# Designing a minibinder for an Alteromonas YqcC family protein

The target was a YqcC family protein from Alteromonas.

Target sequence: MVNQVYQDMASAIETLVLLMDNEGLWPSTNSTDAEPSETALRSQVPFALDTMGFESWLAYVFIPKMKHILSAQMPIPSMSITPAAEQYFTQAPPAILDQLKTIDGLSSKANLNE

Starting binder sequence: SPSRRLIIRFLRWAQRALRELGIRVPEGEIPDSLSEEEIREFMERLLRALEEYEREEGEEEDEDEDPWSKEGIIYHIRRFLRRLLRQLNQ

The two are predicted to dock like this:
């Protein structure tokens, strides 16, 4: 049996990266200023909202963690990231918000079809 | 200290996120014009709602869960609300 949810989630995460890159929201390859400091990453505010933009949090915290979960075949948690994106992502492109909704839905599916 | 703008944005997120989890939370919009006292009262009402939910559903103690996971949302909202209330009471 192929674990379709893991394949779908991996594809959804890659699509999120491509959408962010297409919108100019993916970190520049030549900018060390785009990478959060250790202090910024240790923020006690949910989503590190006091130290970085939501797009930086996606690129440096969320996406790497999801890639690790998928590559290590760890359990996919039930997720609800869309409310945070809608509240914190200044002028978020609709395609990116839709992709985050897709990712939330896949996570719910992963936890219902055990 | 978190700015007033950051606090309002956090409360809007918390209200939406907790509602989607099926937790009974204070209803209504959270306008930018809320007074400091209204903000404090709203935060206290959220904390009471979380405490009531956790008693009914059992304890939720996943300290290392992320704020985007359904298991971590409650932990991170409660922790930050407590921090904010301590700061507002100084």
């Amino acid at each position: 049996m192929v674990n379709q949810v893991y394949q779908d989630m991996a594809s959804a995460i890659e699509t999120l990266v491509l959408l962010m890159d297409n919108e100019g929201l993916w970190p520049s390859t030549n900018s060390t200023d785009a990478e959060p400091s250790e202090t910024a990453l240790r923020s006690q505010v949910p989503f590190a909202l006091d130290t970085m933009g939501f797009e930086s949090w996606l690129a440096y915290v969320f996406i790497p963690k999801m890639k690790h979960i998928l590559s290590a075949q760890m359990p996919i948690p039930s997720m609800s990231i869309t409310p945070a994106a809608e509240q914190y992502f200044t002028q978020a492109p609709p395609a990116i918000l839709d992709q985050l909704k897709t990712i939330d839905g896949l996570s719910s599916k992963a936890n219902l079809n055990e | 200290s978190p700015s007033r703008r950051l606090i309002i944005r956090f409360l809007r997120w918390a209200q939406r996120a907790l509602r989607e989890l099926g937790i009974r939370v204070p209803e209504g919009e959270i306008p930018d014009s809320l007074s400091e006292e209204e903000i404090r009262e709203f935060m206290e009402r959220l904390l009471r709602a979380l405490e009531e939910y956790e008693r009914e559903e059992g304890e939720e103690e996943d300290e290392d869960e992320d704020p985007w996971s359904k298991e971590g949302i409650i932990y991170h909202i409660r922790r930050f609300l407590r921090r904010l209330l301590r700061q507002l009471n100084q």

Every structure here was computed, and every verdict on binding comes from those models rather than from measurement.

1. With p.Lys70Pro applied, predicted binding weakened sharply. In the parent, binder loop residue Lys70 made a backbone-to-backbone hydrogen bond with target Ser78 and lay against target Ser78, Met79 and Ser80. Proline merely touched Ser78. It has no amide hydrogen and restricts the backbone, either of which could have broken the pairing between the loops.

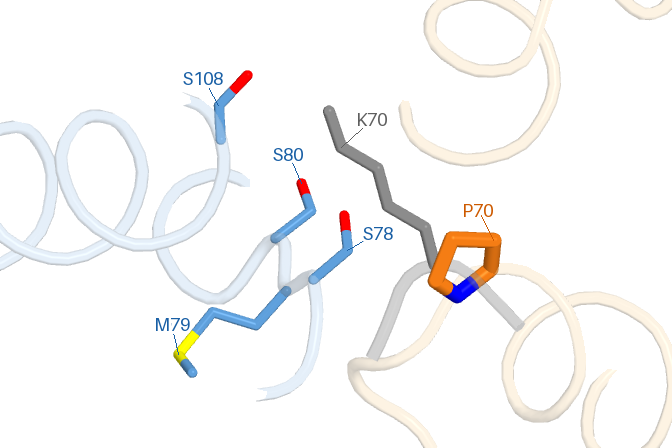
The p.Lys70Pro swap beside target Ser78, Met79 and Ser80, with the old side chain gray, the new one orange and target residues blue. These views use one predicted model apiece and draw its polar contacts as dashes; the text follows the consensus of the predictions, so the two can differ.

2. For p.Arg79Lys + p.Arg83Ser, in the binder's third helix, the modelled interface bound about as well as the parent's. Lysine preserved the hydrogen bond to target Gln44, while serine gave up Arg83's packing against that residue. Binder Asp66 also stopped packing against target Lys65. Apparently neither arginine was essential.

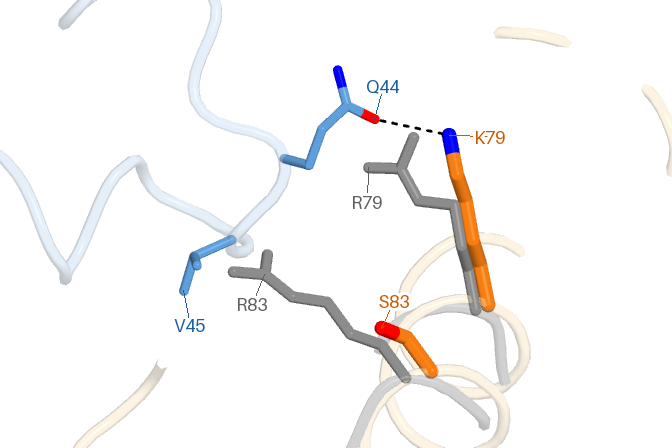
The p.Arg79Lys + p.Arg83Ser swaps near target Gln44 and Val45.

3. Relative to the parent, p.Leu6Ile + p.Lys70Glu was predicted to be neutral. Isoleucine, in the first helix, took over leucine's contacts with target Leu49 and Asp50. Glutamate kept the backbone bond to target Ser78 but no longer reached Met79 or Ser80, and binder Pro67 left target Phe47. The parent was retained.

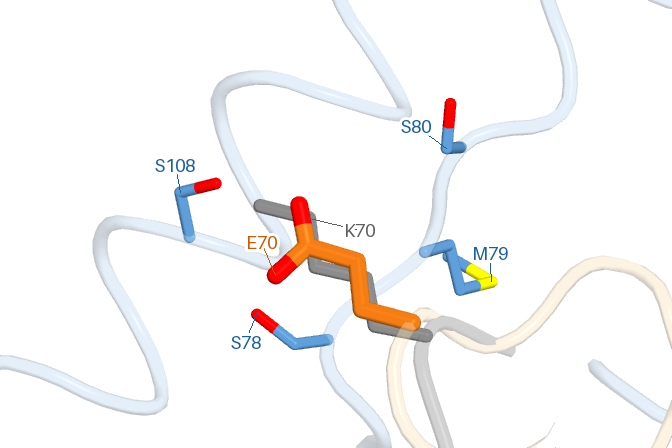
The p.Lys70Glu swap beside target Ser78, Met79 and Ser80.

4. The next candidate was p.Lys70Glu alone, and the computed verdict was a loss. The same contacts disappeared, although binder Trp68 picked up target Met66 and Pro77. Lysine's longer aliphatic stem probably covers this target loop better. By comparison, Ile6 may have compensated in the previous candidate, though its contacts did not show how.

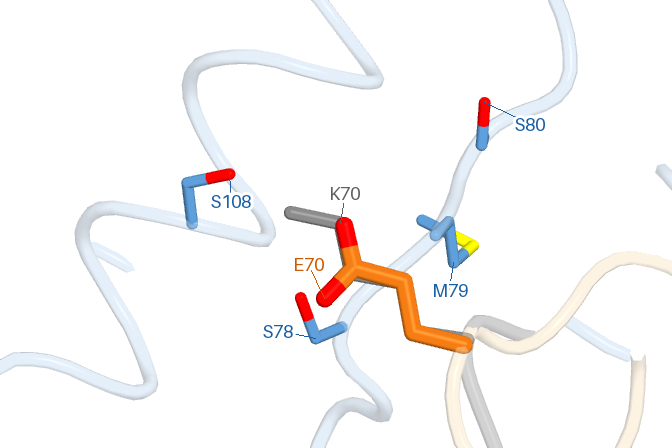
The p.Lys70Glu swap with target Ser78, Met79, Ser80 and Ser108.

5. For p.Arg24Lys + p.Glu63Pro, predicted affinity held steady. Neither binder loop position had a lasting contact with the target before or after, which probably explains the tolerance. Target Ser80 simply exchanged neighbours, losing binder Lys70 and gaining binder Ile73.

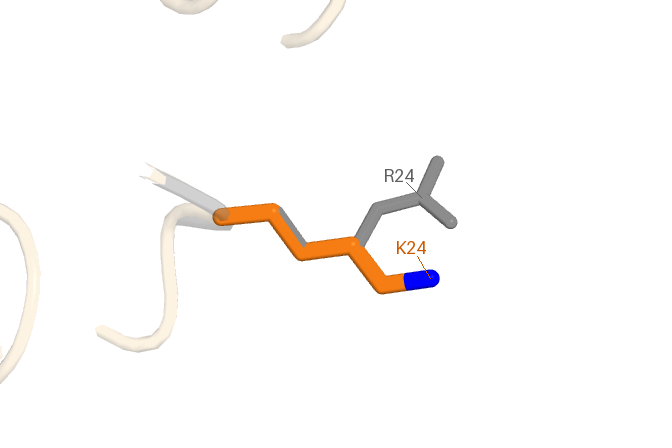
The p.Arg24Lys swap, with no target residue near enough to draw.

6. When p.Glu20Asn + p.Asp66Trp was applied, predicted binding fell steeply. Binder Glu20 had only grazed target Ser80 and Pro83 from the first helix, whereas loop residue Asp66 had formed a salt bridge with target Lys65. The candidate could not be placed reliably on the target. Replacing that charge with a bulky indole is a plausible cause, but the swaps were not separated.

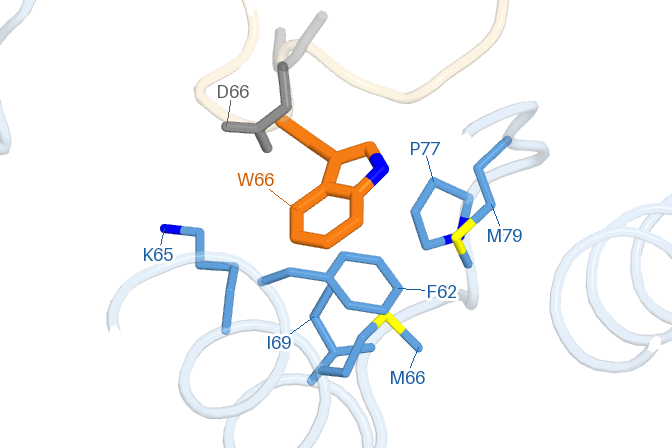
The p.Asp66Trp swap near target Phe62, Lys65 and Met66.

7. With p.Arg16Ser + p.Trp68Phe, the interface was predicted to bind better. Binder Trp68 had sat in a largely hydrophobic pocket. Phenylalanine gave up target Phe47 and Val61 but kept Trp57, Phe62, Lys65, Met79 and Ile81, along with the backbone bond to Ser80. In the first helix, Ser16 lost arginine's salt bridge to target Glu86 and only brushed Pro83.

New hydrogen bonds joined binder Glu20 to target Ser80 and binder Lys70 to target Ser108. The smaller side chains may have let the binder settle more comfortably, though neither swap can take the credit alone. This candidate became the parent.

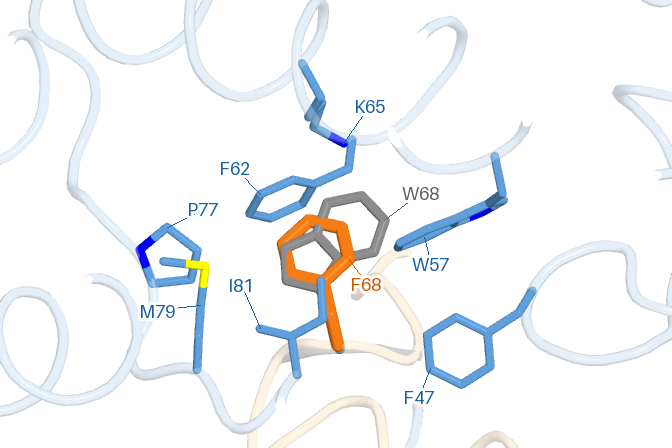
The p.Trp68Phe swap among target Phe47, Trp57, Phe62, Lys65, Met79 and Ile81.

8. Against the new parent, p.Phe80Trp was predicted to be detrimental. From the third helix, binder Phe80 had rested on target Val45 and Pro46. Tryptophan kept both and added packing and a hydrogen bond to the backbone of target Gln44. However, binder Arg9 lost target Leu49 and binder Lys70 lost target Ser80, suggesting that the larger ring disturbed the fit elsewhere.

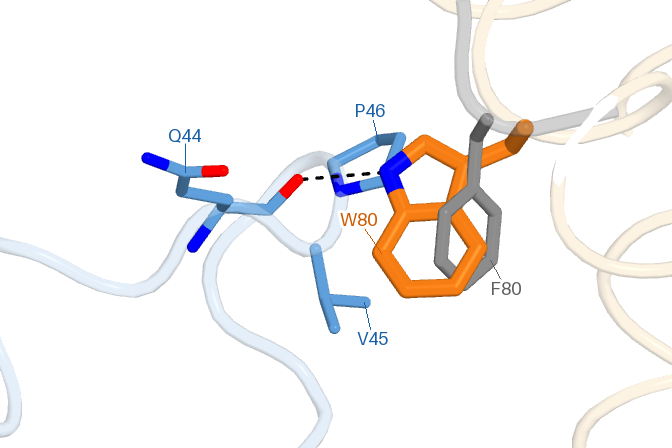
The p.Phe80Trp swap beside target Gln44, Val45 and Pro46.

9. For p.Pro2Tyr, the computed verdict was a gain. Near the binder's N-terminus, proline had made no stable contact, whereas tyrosine reached target Val45. Binder Leu6 relinquished that valine, and binder Phe10 gained target Pro46. The aromatic ring probably improved coverage of this nonpolar stretch of target loop. The swap was carried forward into the parent.

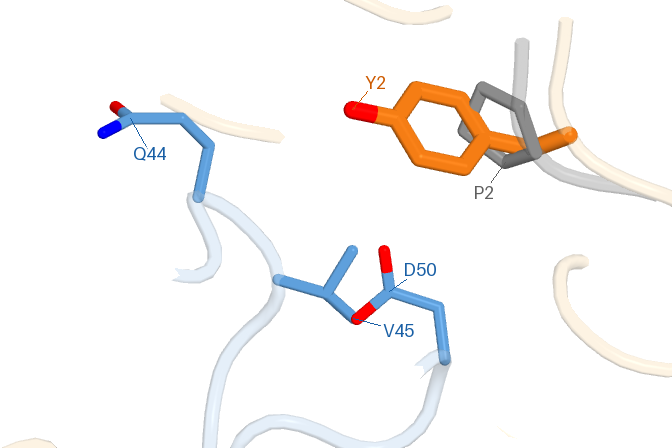
The p.Pro2Tyr swap near target Gln44, Val45 and Asp50.

10. For p.Arg12Ile + p.Phe80Ile, predicted affinity declined sharply. Ile12, in the first helix, still touched target Gln87, but Ile80 held only target Pro46 and lost Val45. Binder Leu6 and Arg9 both came off target Leu49, and Leu6 off Asp50 too. A short, branched residue at binder position 80 may support this region poorly, although the other swap could also have contributed.

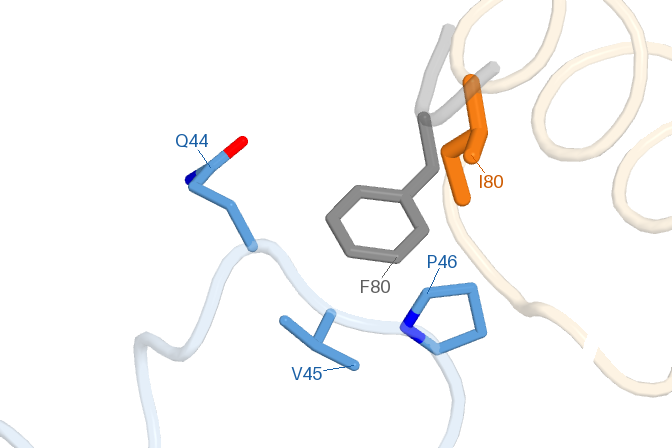
The p.Phe80Ile swap beside target Gln44, Val45 and Pro46.

11. Applying p.Glu63Pro + p.Lys70Pro weakened predicted binding. Binder position 63 remained out of contact, while Pro70 again forfeited the backbone bond to target Ser78 and the packing on Met79 and Ser80. Binder Pro67 gained target Trp57, and binder Leu6 shifted from target Leu49 to Val45. Given candidates 1 and 5, Pro70 was the likelier cause.

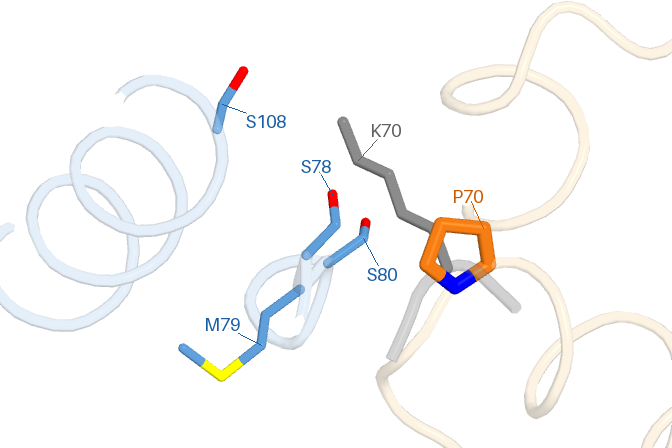
The p.Lys70Pro swap with target Ser78, Met79, Ser80 and Ser108.

12. With p.Phe80Tyr, the modelled interface bound much worse. Tyrosine touched target Val45 and Pro46 just as phenylalanine had, and only the contact between binder Phe10 and target Pro46 disappeared. That hardly explains so large a drop. The added hydroxyl may have been costly to accommodate in a snug, nonpolar site.

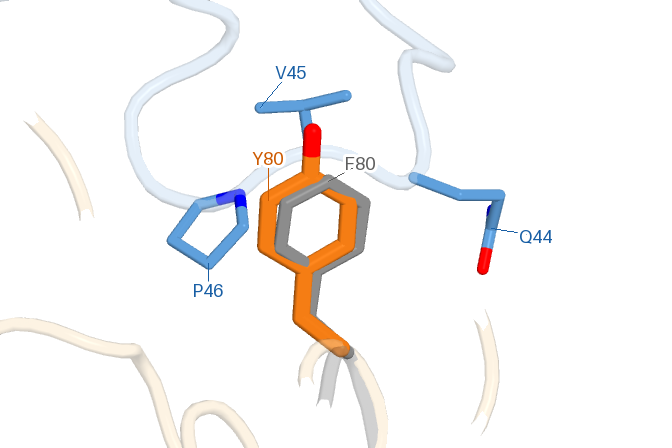
The p.Phe80Tyr swap near target Gln44, Val45 and Pro46.

13. The p.Phe68Leu + p.Lys70Phe pair was predicted to be strongly detrimental, and no dependable binding arrangement emerged. It replaced both the binder's ring in the pocket around target Trp57 and Phe62 and its lysine along target Ser78 to Ser80. Leucine may have underfilled the pocket, or a rigid ring may have suited the neighbouring loop poorly. Their effects could not be separated.

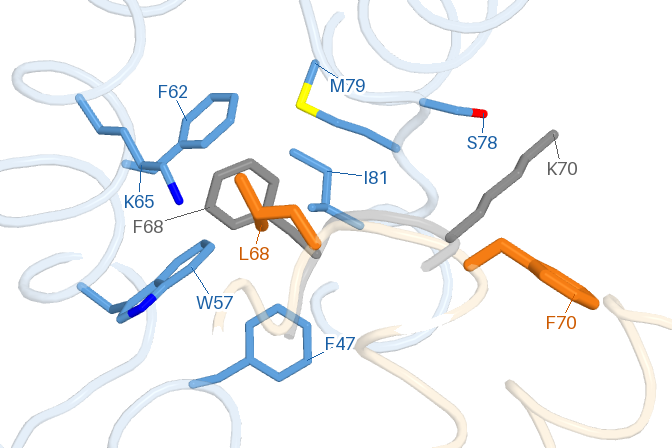
The p.Phe68Leu + p.Lys70Phe swaps among target Trp57, Phe62, Ser78, Met79 and Ile81.

14. The model's verdict on p.Arg9Ile was a loss. From the first helix, binder Arg9 had lain against target Leu49 and Tyr88 and hydrogen-bonded to the Tyr88 backbone. Isoleucine kept the packing and added target Gln87, but its side chain cannot donate a hydrogen bond. Extra nonpolar contact seemingly did not replace that polar anchor.

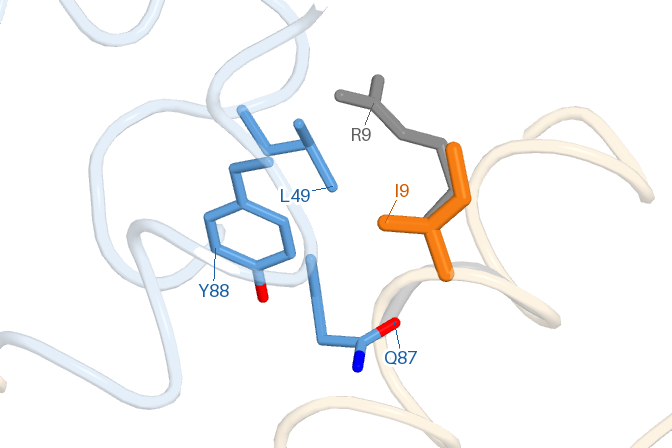
The p.Arg9Ile swap beside target Leu49, Gln87 and Tyr88.

15. For p.Arg9Ala, predicted affinity declined. Alanine touched only target Tyr88, losing both Leu49 and the hydrogen bond, while binder Leu6 regained target Val45. Both replacements for Arg9 lacked that bond, which points to a need for a long side chain with a donor at its tip.

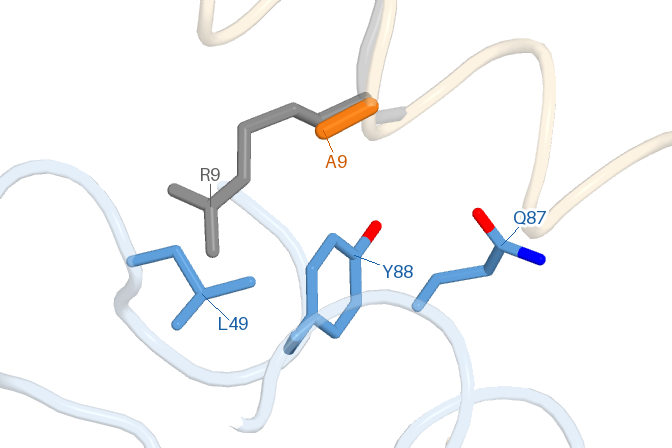
The p.Arg9Ala swap with target Leu49, Gln87 and Tyr88.

16. When p.Ala17Ile + p.Phe68Ser was applied, predicted binding weakened greatly, and the binder's placement became uncertain. Binder Ala17, in the first helix, had only skimmed target Pro83, while Phe68 had occupied the hydrophobic pocket. A small, polar serine would probably leave that pocket empty, although crowding by Ile17 cannot be excluded.

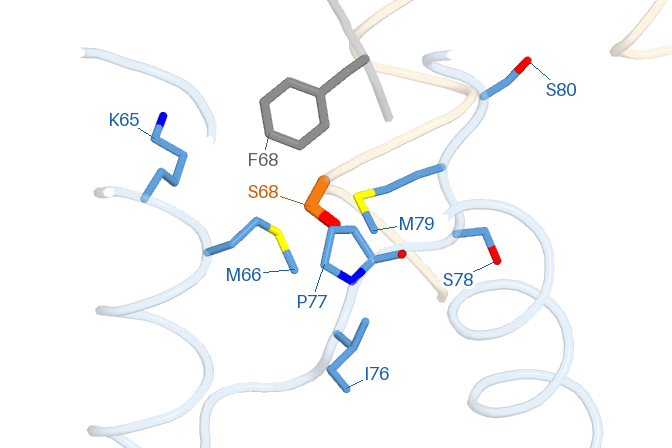
The p.Phe68Ser swap, laid onto the parent's pose, near target Lys65, Met66, Pro77 and Met79.

17. With p.Glu20Pro + p.Arg79Asn, the interface was predicted to bind worse. Binder Glu20 had hydrogen-bonded to target Ser80 and rested on Pro83, and binder Arg79 had hydrogen-bonded to target Gln44. Neither replacement held a lasting contact. Asparagine probably lacked the reach of arginine or lysine, and proline may also have distorted the first helix, so either could be responsible.

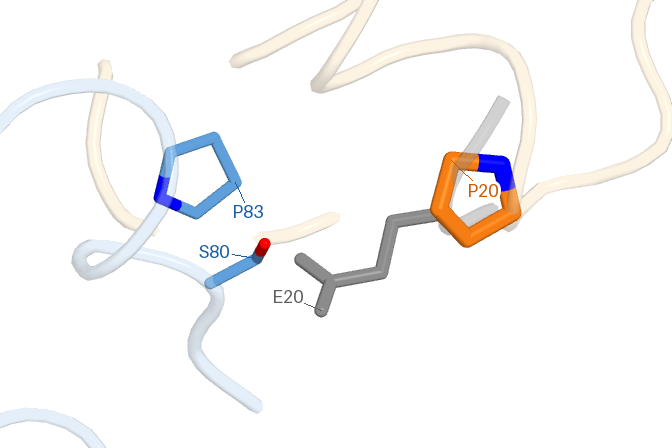
The p.Glu20Pro swap near target Ser80 and Pro83.

18. Relative to the parent, p.Leu6Thr + p.Ser69Thr was predicted to be neutral. Binder Thr6 only grazed target Leu49 and Asp50, where leucine had packed. In the binder loop, Thr69 turned serine's glancing contact with target Pro77 into a firmer one, presumably through its extra methyl group. The effects may have cancelled, or both may have been small.

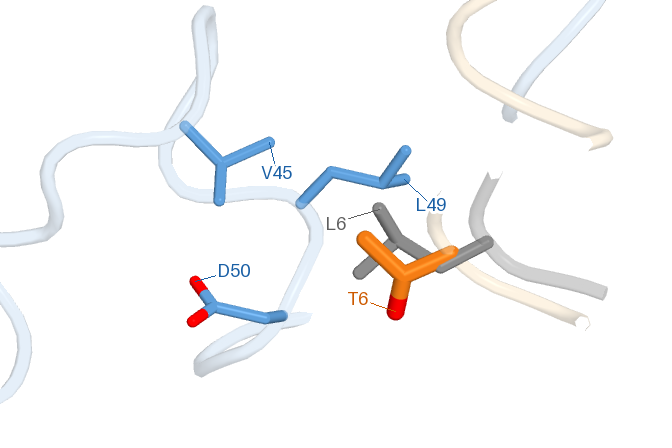
The p.Leu6Thr swap near target Val45, Leu49 and Asp50.

19. For p.Ser69Thr + p.Phe80Met, the computed verdict was neutral. Binder Thr69 again met target Pro77, and the flexible, nonpolar Met80 retained target Val45 and Pro46. Binder Arg83 gained a hydrogen bond to the backbone of target Gln44. Binder Phe10 lost target Pro46, as in candidate 12, so that contact alone seems unlikely to explain the earlier drop. The parent was retained.

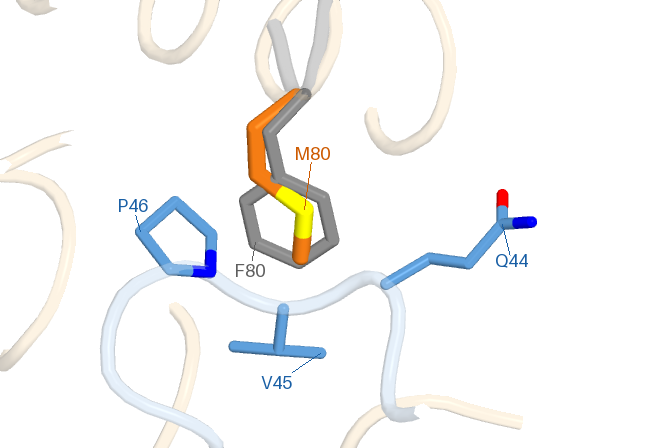
The p.Phe80Met swap beside target Gln44, Val45 and Pro46.

The best design overall was candidate 9, carrying p.Pro2Tyr + p.Arg16Ser + p.Trp68Phe. Its interface was modelled with confidence, and it was predicted to bind far better than the starting design.

Final binder sequence: SYSRRLIIRFLRWAQSALRELGIRVPEGEIPDSLSEEEIREFMERLLRALEEYEREEGEEEDEDEDPFSKEGIIYHIRRFLRRLLRQLNQ

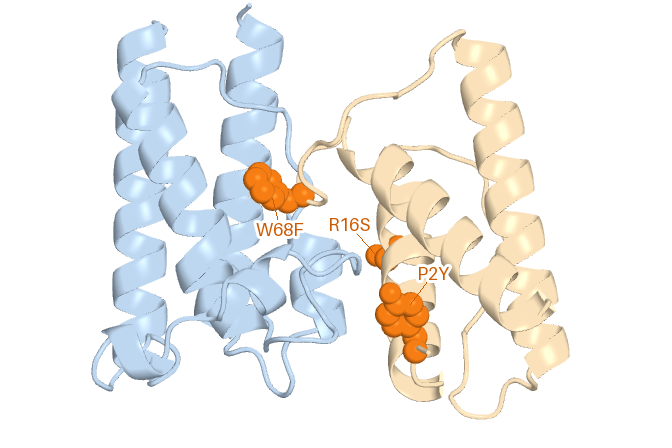
The final complex, with the target pale blue, the binder pale orange and the side chains that differ from the start as orange spheres.

For this target, the predictions favor a binder loop that puts an aromatic ring at position 68, preferably phenylalanine in the Ser16 background, into the pocket formed by target Trp57, Phe62, Met79 and Ile81. Binder positions 68 and 70 should keep their backbone bonds to target Ser80 and Ser78. Lysine is preferred at 70, and an acidic residue at 66 complements target Lys65.

Along the binder's first helix, they favor Arg9 for its bond to the backbone of target Tyr88. The best model also kept binder Trp13, never varied, across target Pro46, Phe47, Pro83, Ala84, Gln87 and Tyr88. Target Val45 and Pro46 appear to want nonpolar cover from binder Tyr2 and Phe80, with methionine tolerated at 80 alongside Thr69. Long polar side chains at binder positions 20 and 79 can reach target Ser80 and Gln44, while binder positions 6, 24, 63, 69 and 83 look more forgiving.

The predictions argue against proline at binder position 70, tryptophan or tyrosine at 80, and short nonpolar residues at 9. Less certainly, because the swaps came in pairs, they also disfavor nonaromatic residues at 68, tryptophan at 66 and isoleucine at 80.